# Fitting a minibinder to a thioredoxin domain

The starting design is an 87-residue minibinder that has no reliably modelled position on its target, a thioredoxin domain-containing protein from Bacillota. Every structure and effect described here is computed, and none rests on a measurement.

Target sequence: MKEYMNVINNAEAFYKACASEGKNVFVFSANWCPDCRFLEGFFEDVVKEYTAKGFTFYYVDRDQCMDVCVDLMIMGIPSFVIYLNGKESNRFVSKQRKTREEIEQFLNQVNQ

Starting binder sequence: ESFRFKNVSREKIKEIIERIKELAREKMGEDVEFEVKKRNEKESALVIRKGNRIAMIGIDEEEVKGVESTSREFERKGEEIIEELAQ

Co-folded model of the target and the binder:
Amino acid sequence: MKEYMNVINNAEAFYKACASEGKNVFVFSANWCPDCRFLEGFFEDVVKEYTAKGFTFYYVDRDQCMDVCVDLMIMGIPSFVIYLNGKESNRFVSKQRKTREEIEQFLNQVNQ
Amino acid sequence: ESFRFKNVSREKIKEIIERIKELAREKMGEDVEFEVKKRNEKESALVIRKGNRIAMIGIDEEEVKGVESTSREFERKGEEIIEELAQ
């Protein structure tokens, strides 16, 4: 998943990216997470499609960015948080496995 | 490291949180710090700090009655998290 997203390795990098203009999607994940690995079957295609729609994708390692997870109360992974022009727009936070359709529906909410 | 509670009363969850705090103090000392963070009426987390070490135990409350096994599962998993943090 890191290969096609902008990697966030610490809290400073996270909060700097949050302040960026545009539609910024933060994907909270870890290599040991089976439900996160489930995304690898389709998520590159989702990133390509939505990057073409003006989204920027960031990979946030949950273990390296634990302080961020506490601050934002990210209780499970994989989870998604969207910042729109420096402000949190919406989130899809849980420990449940998420399907391509569910993730696409979530991303489409920003265009409203 | 996060727990979703189904069918557990708010009062029972508070009791379990206090037992988890007591265990943390026993394992790591009285200088361990606690914070309960809330996002909304149903989503909270217990944050446990010892120096620079942090653990977070997620609590997703849904109002349905009568499942004590879920409470005991949370308590047991909380003990495991505290033991890991104490290392």

Each mutant adds one or more swaps to the working design, meaning the best binder so far, and is judged against it. Residues belong to the binder unless identified as the target's.

## A binder loop and the fourth strand

What does E61->D do to the starting design?

Prediction: The effect is strongly positive, and this mutant becomes the working design. The binder now takes up a defined position on the target. The swap shortens an acidic loop side chain by one carbon, but D61 has no lasting contact with the target, so contacts do not explain the gain.

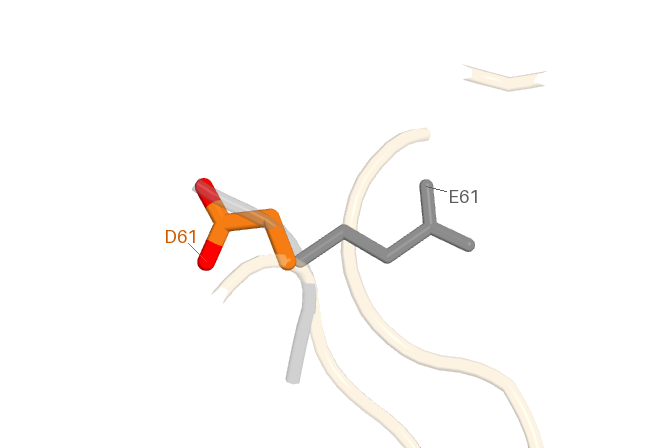
The E61->D site, with the old binder overlaid on the new pose, the old side chain gray and the new one orange; target residues, blue in close-ups, are too distant to appear. These views use one predicted model apiece and draw its polar contacts as dashes; a bond that most other predictions lack is treated as absent in the text.

How does K65->L + E68->W, both on the fourth strand, fare?

Prediction: The pair is damaging and is dropped. E68 forms a salt bridge with target R62, lies against target M75 and hydrogen-bonds to the backbone of target G76. W68 rests against target R62, C69 and M75 without either polar bond, while L65 loses a faint contact with target K95. Losing the glutamate's bonds is a plausible cause, though the two swaps are not separated.

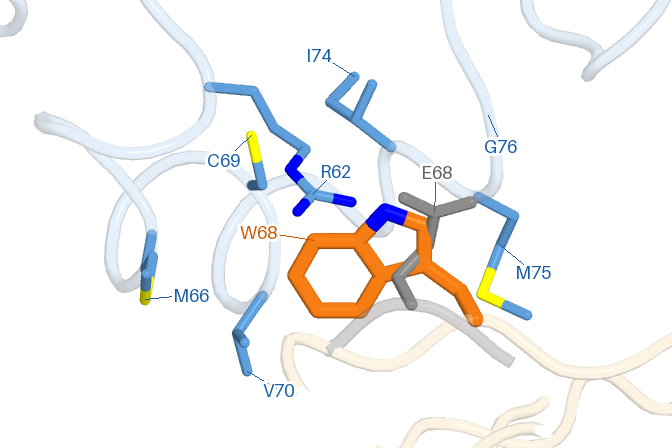
E68->W among target R62, M66, C69, V70, I74, M75 and G76.

## Around target M73 and K95

What follows from the loop swap R39->F?

Prediction: The effect is negative, so R39 stays. The arginine touches target M73 and the like-charged R91, and pairs with target E88. Phenylalanine instead lies against target M73, I74 and M75, and the binder shifts. New contacts form, but M56 leaves target M73 and E68 loses its salt bridge to target R62. In this setting, the rearrangement seems to cost more than the ring gains.

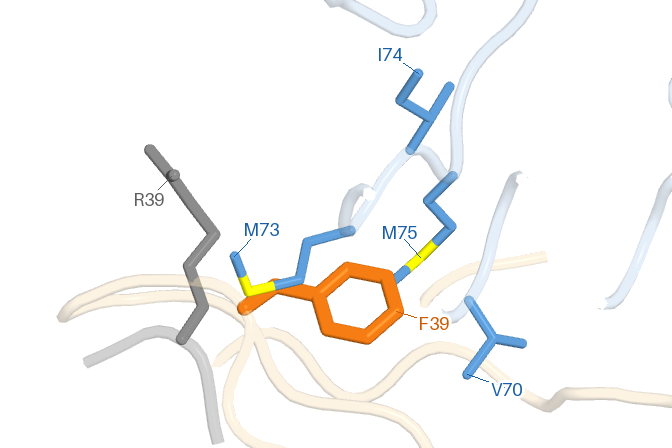
R39->F near target V70, M73, I74 and M75, with the old binder overlaid on the new pose.

What does E79->Y do in the second helix?

Prediction: This swap is advantageous and joins the working design. E79 has no regular partner on the target, whereas Y79 grazes target K95. Elsewhere, T70 loses touch with target D63. An aromatic ring can lie along a lysine's carbon chain, but so light a contact offers only a tentative explanation.

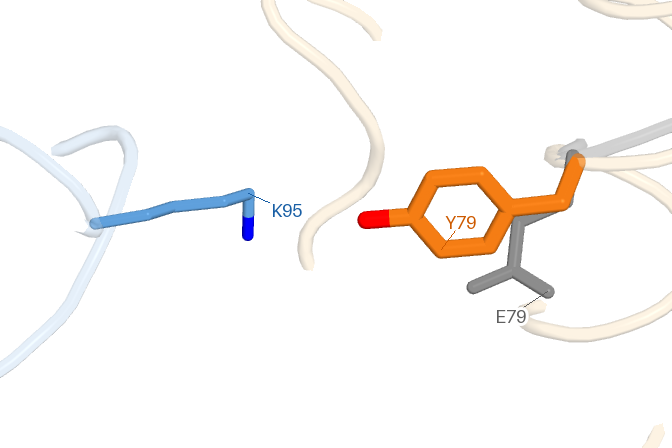
E79->Y beside target K95.

## The sheet and the target's M66 to G76 stretch

How does D61->E + E68->Q + S69->A compare?

Prediction: The combined effect is negative, and the working design stands. Position 61 still makes no lasting contact, and A69 keeps the backbone hydrogen bond to target R62. Q68 remains against target M75, but lacks the salt bridges E68 makes to target R62 and K95, and bonds to the target backbone at I74 instead of G76. V67 also loses its backbone hydrogen bond to target K95. The missing charge may matter, as may undoing the earlier swap at 61.

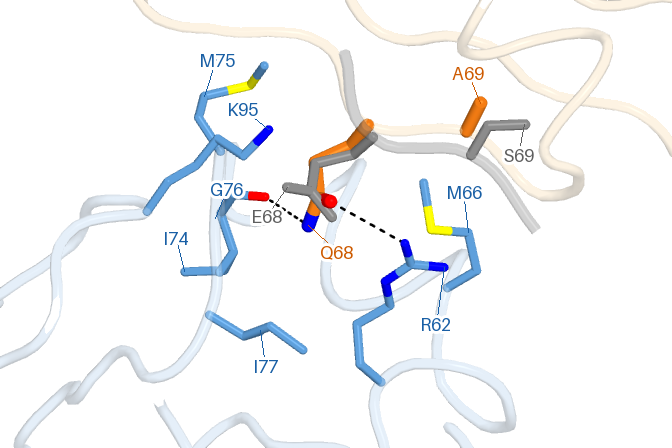
E68->Q + S69->A with target R62, M66, I74, M75, G76, I77 and K95.

What happens with K37->Y + M56->W + K65->W?

Prediction: This mutant is severely damaging and is discarded. Beforehand, K37 on the first strand touches target V70, D71 and M73, M56 on the third meets target V70, M73 and M75, and K65 brushes target K95. Afterward, the binder cannot be placed reliably, so there are no new contacts to interpret. The bulky rings may crowd the interface, but none can be blamed individually.

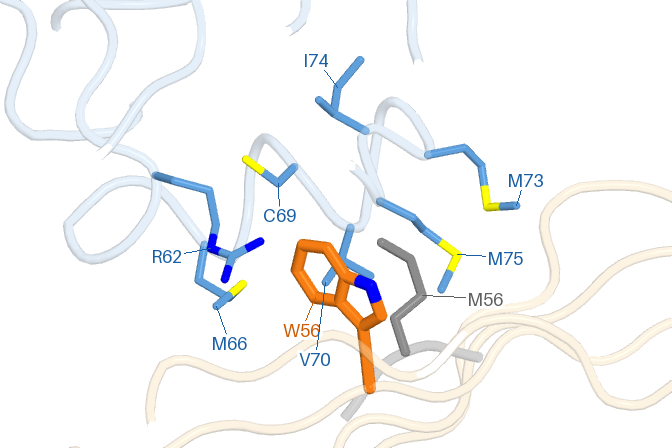
M56->W with target R62, M66, C69, V70, M73, I74 and M75.

What comes of R53->E + M56->F on the third strand?

Prediction: The effect is negative, and the pair is set aside. Neither residue at 53 holds a target contact. F56 keeps the methionine's contacts with target V70 and M75, and trades target M73 for M66 and C69. K37 gains a salt bridge to target D71 but loses packing there and on target M73, while R39 stops packing against target R91. The ring looks suited to this nonpolar patch, so the contacts give no clear reason for the decline.

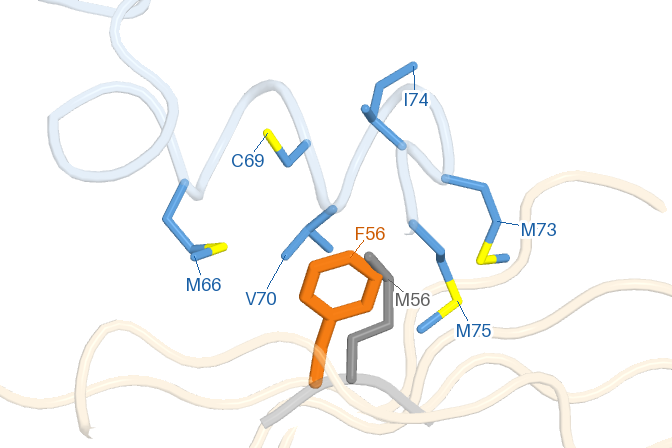
M56->F facing target M66, C69, V70, M73, I74 and M75.

How does the combination R39->F + M56->F + K65->L fare?

Prediction: Together the swaps are advantageous, and all three enter the working design. F39 stays against target M73 without placing a positive charge near target R91. F56 again meets target M66, C69, V70 and M75, and L65 skims target M73 and M75 rather than K95. K37 exchanges its packing contacts for a salt bridge to target D71, R72 reaches target W32, and E75 pairs with target R62.

Each of these swaps has appeared in a mutant with a negative predicted effect. They may complement one another around the target's methionines, but none can take sole credit.

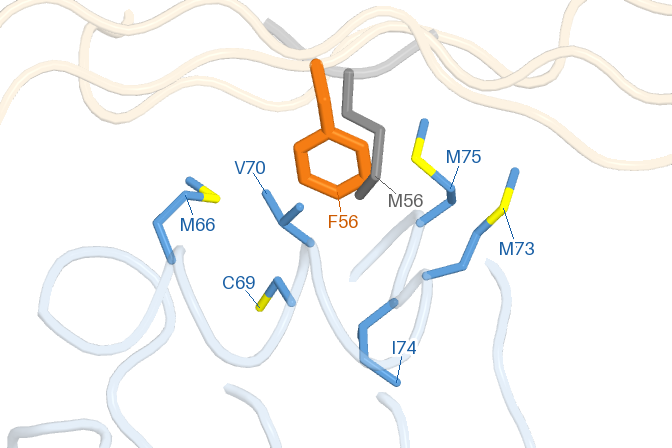
M56->F in this triple mutant, with target M66, C69, V70, M73, I74 and M75.

## Around target D67 and R62

What is the effect of F39->R + V47->I + R49->V?

Prediction: It is negative, and none of the swaps is kept. R39 touches target L72 and M73 but brings positive charge back near target R91. On the second strand, I47 meets target V70 just as valine does, while V49 cannot replace the arginine's salt bridge to target D67. L65 settles against target M73, yet the two charge changes may outweigh that gain.

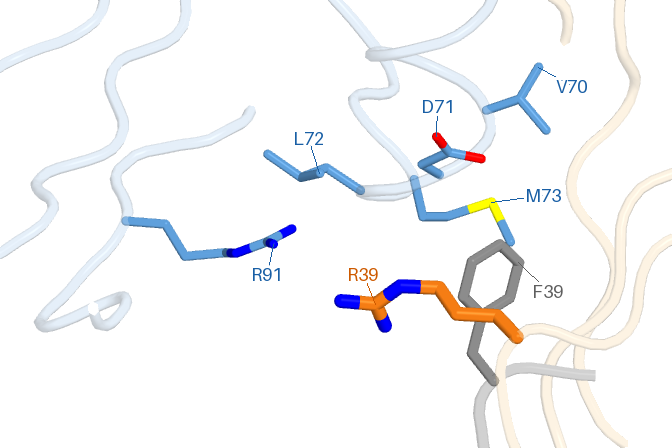
F39->R near target V70, D71, L72, M73 and R91.

What does R49->H + E68->D change?

Prediction: This pair is damaging, leaving the working design as it is. Histidine, shorter and mostly neutral, gives up the salt bridge to target D67. D68 retains target R62, M75 and G76 as partners, but lacks the glutamate's contacts with target M66 and K95. V47 and I54 also part from target V70 and M66, respectively, although L46 picks up target V70 and E75 pairs with target K95. Reduced reach at either swapped position could contribute.

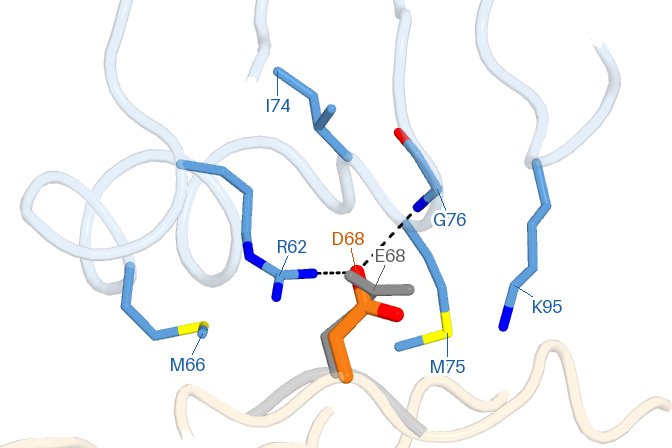
E68->D among target R62, M66, I74, M75, G76 and K95.

How does the binder respond to E68->M + E75->Y?

Prediction: The effect is negative, so both glutamates remain. M68 fits against target R62, M66, M75 and G76, without the salt bridges or hydrogen bond of E68. In the second helix, Y75 trades a salt bridge to target R62 for contact with target W32 and G76 and a hydrogen bond to the backbone of target I77. The binder's N-terminus gains backbone bonds, while V47 and F56 lose some packing. Removing both acidic partners of target R62 is a likely cost.

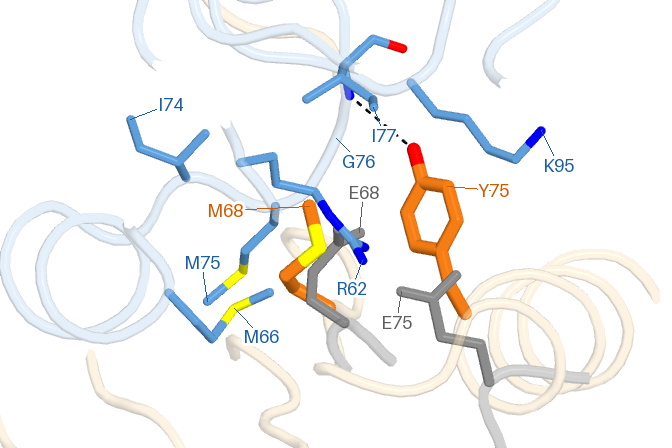
E68->M + E75->Y with target R62, M66, I74, M75, G76, I77 and K95.

## The N-terminus and the rim of the interface

What about S2->V, near the start of the chain?

Prediction: The swap is tolerated, with essentially no change, and the working design keeps S2. The serine hydrogen-bonds to target Q96, whereas valine has no hydroxyl and finds no lasting partner. That bond appears to contribute little.

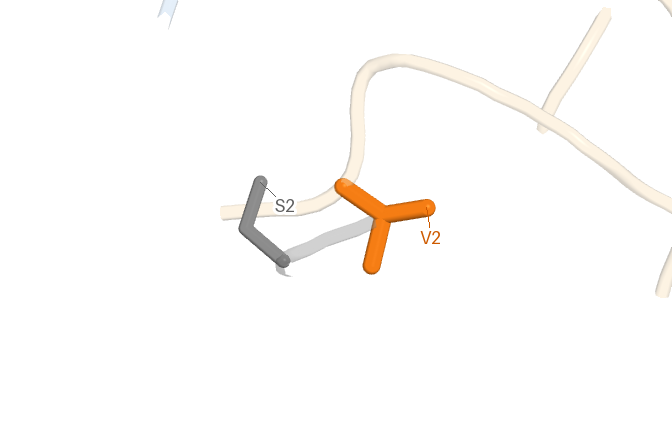
S2->V with the old binder overlaid on the new pose and no target residue near enough to draw.

What results from the charge reversals E43->R + R53->E?

Prediction: Their effect is positive, and both are carried forward. Position 43 on the second strand lies against target M73 before and after, and position 53 still has no regular partner. The contacts change elsewhere: F56 adds target M73, and E75 gains a salt bridge to target K95. The benefit may therefore be indirect, and neither swap is tested alone.

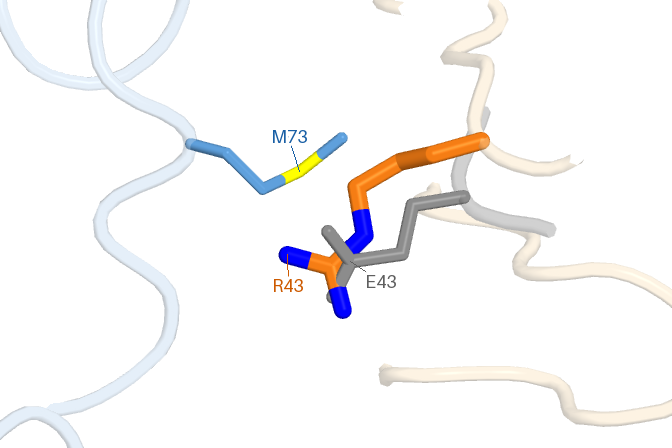
E43->R beside target M73.

## The fourth strand and its adjoining loop

What does G66->L do within the fourth strand?

Prediction: The effect is strongly negative, and glycine stays. G66 only grazes target M75, while leucine presses against target M75 and K95. Despite some new packing elsewhere, F56 loses target C69 and M73, and K37 loses its salt bridge to target D71. A large side chain here probably keeps the sheet from seating as before.

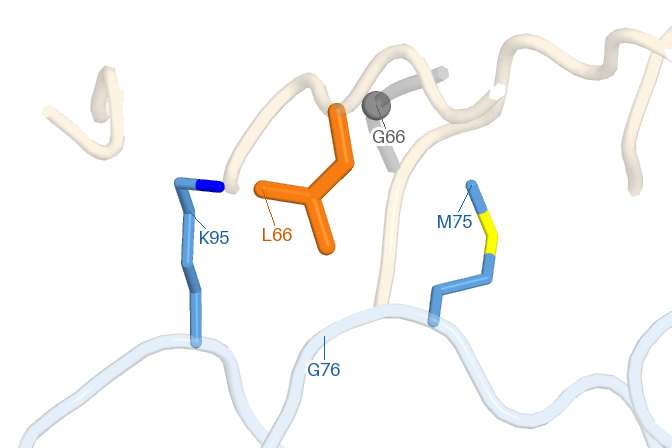
G66->L next to target M75, G76 and K95.

How does R49->H + T70->I turn out?

Prediction: The mutant is damaging and is not adopted. H49 again lacks the salt bridge to target D67. In the loop, T70 touches target D63 and M66, and isoleucine keeps only the first of these. R72 gains a salt bridge to target D63 but also approaches the like-charged target R62. Every mutant that replaces R49 fares worse, which suggests its bridge matters, though each carries other swaps too.

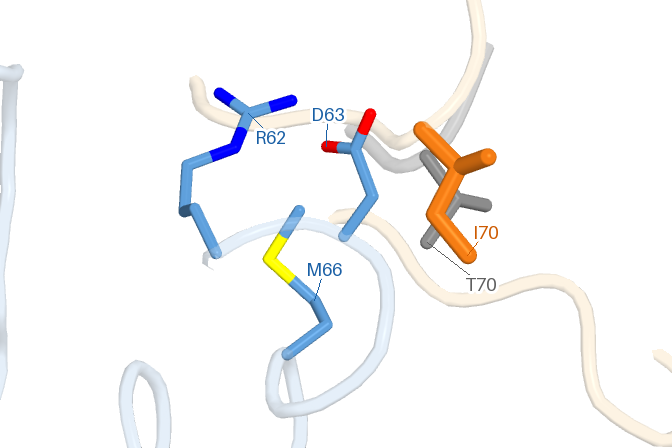
T70->I with target R62, D63 and M66.

What does E68->L do on its own?

Prediction: The swap is highly damaging, so E68 is retained. Leucine touches target R62, C69 and M75, but its side chain can neither pair with the arginine's charge nor hydrogen-bond to the backbone of target G76. The binder shifts, separating V47, R49 and I54 from target V70, D67 and M66, respectively. This isolated swap is the clearest sign that the glutamate's polar bonds help position the whole sheet.

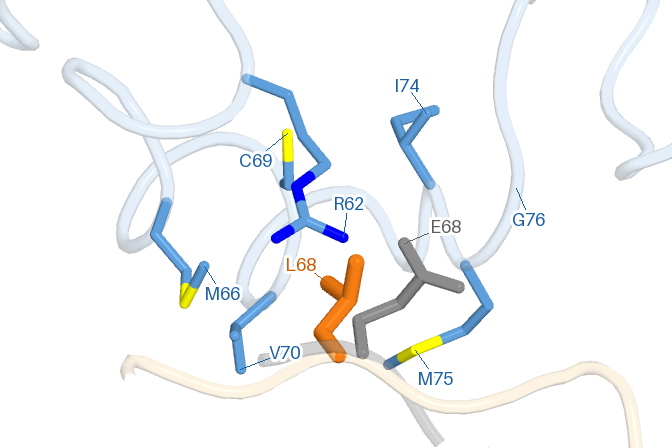
E68->L among target R62, M66, C69, V70, I74, M75 and G76.

## The whole interface

The best design overall carries R39->F + E43->R + R53->E + M56->F + E61->D + K65->L + E79->Y. Relative to the start, the predicted effect is strongly positive, and the interface is modelled with confidence.

Final binder sequence: ESFRFKNVSREKIKEIIERIKELAREKMGEDVEFEVKKFNEKRSALVIRKGNEIAFIGIDDEEVLGVESTSREFERKGYEIIEELAQ

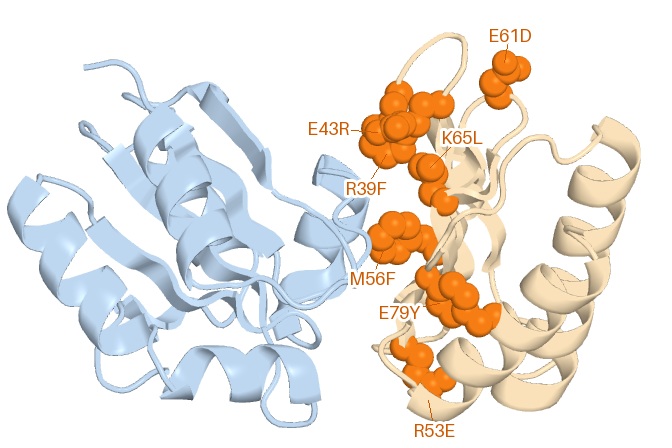
The final complex, with the target pale blue, the binder pale orange and side chains that differ from the start shown as orange spheres.

The predictions favor a sheet that covers the target's methionine-rich patch with nonpolar side chains. F56 sits at the center, against target M66, C69, V70, M73 and M75. Around it, V47 meets target V70, I54 meets target M66, and F39, R43 and L65 gather at target M73. F39, F56 and L65 are supported only as a set.

They also favor complementary charges around that patch. Glutamate at 68 pairs with target R62 and bonds to the backbone of target G76, and every mutant replacing it fares worse. Basic K37 and R49 pair with target D71 and D67, respectively, while acidic E75 pairs with target R62 and K95. Aspartate at 61 and tyrosine at 79 are each favored in single swaps, although the aspartate's benefit has no evident contact behind it.

The predictions argue against removing the charge or reach at 49 and 68, putting a bulky residue in place of G66, and loading 37, 56 and 65 with large rings at once. They favor added nonpolar contact where the charged pairs and the packing around F56 survive.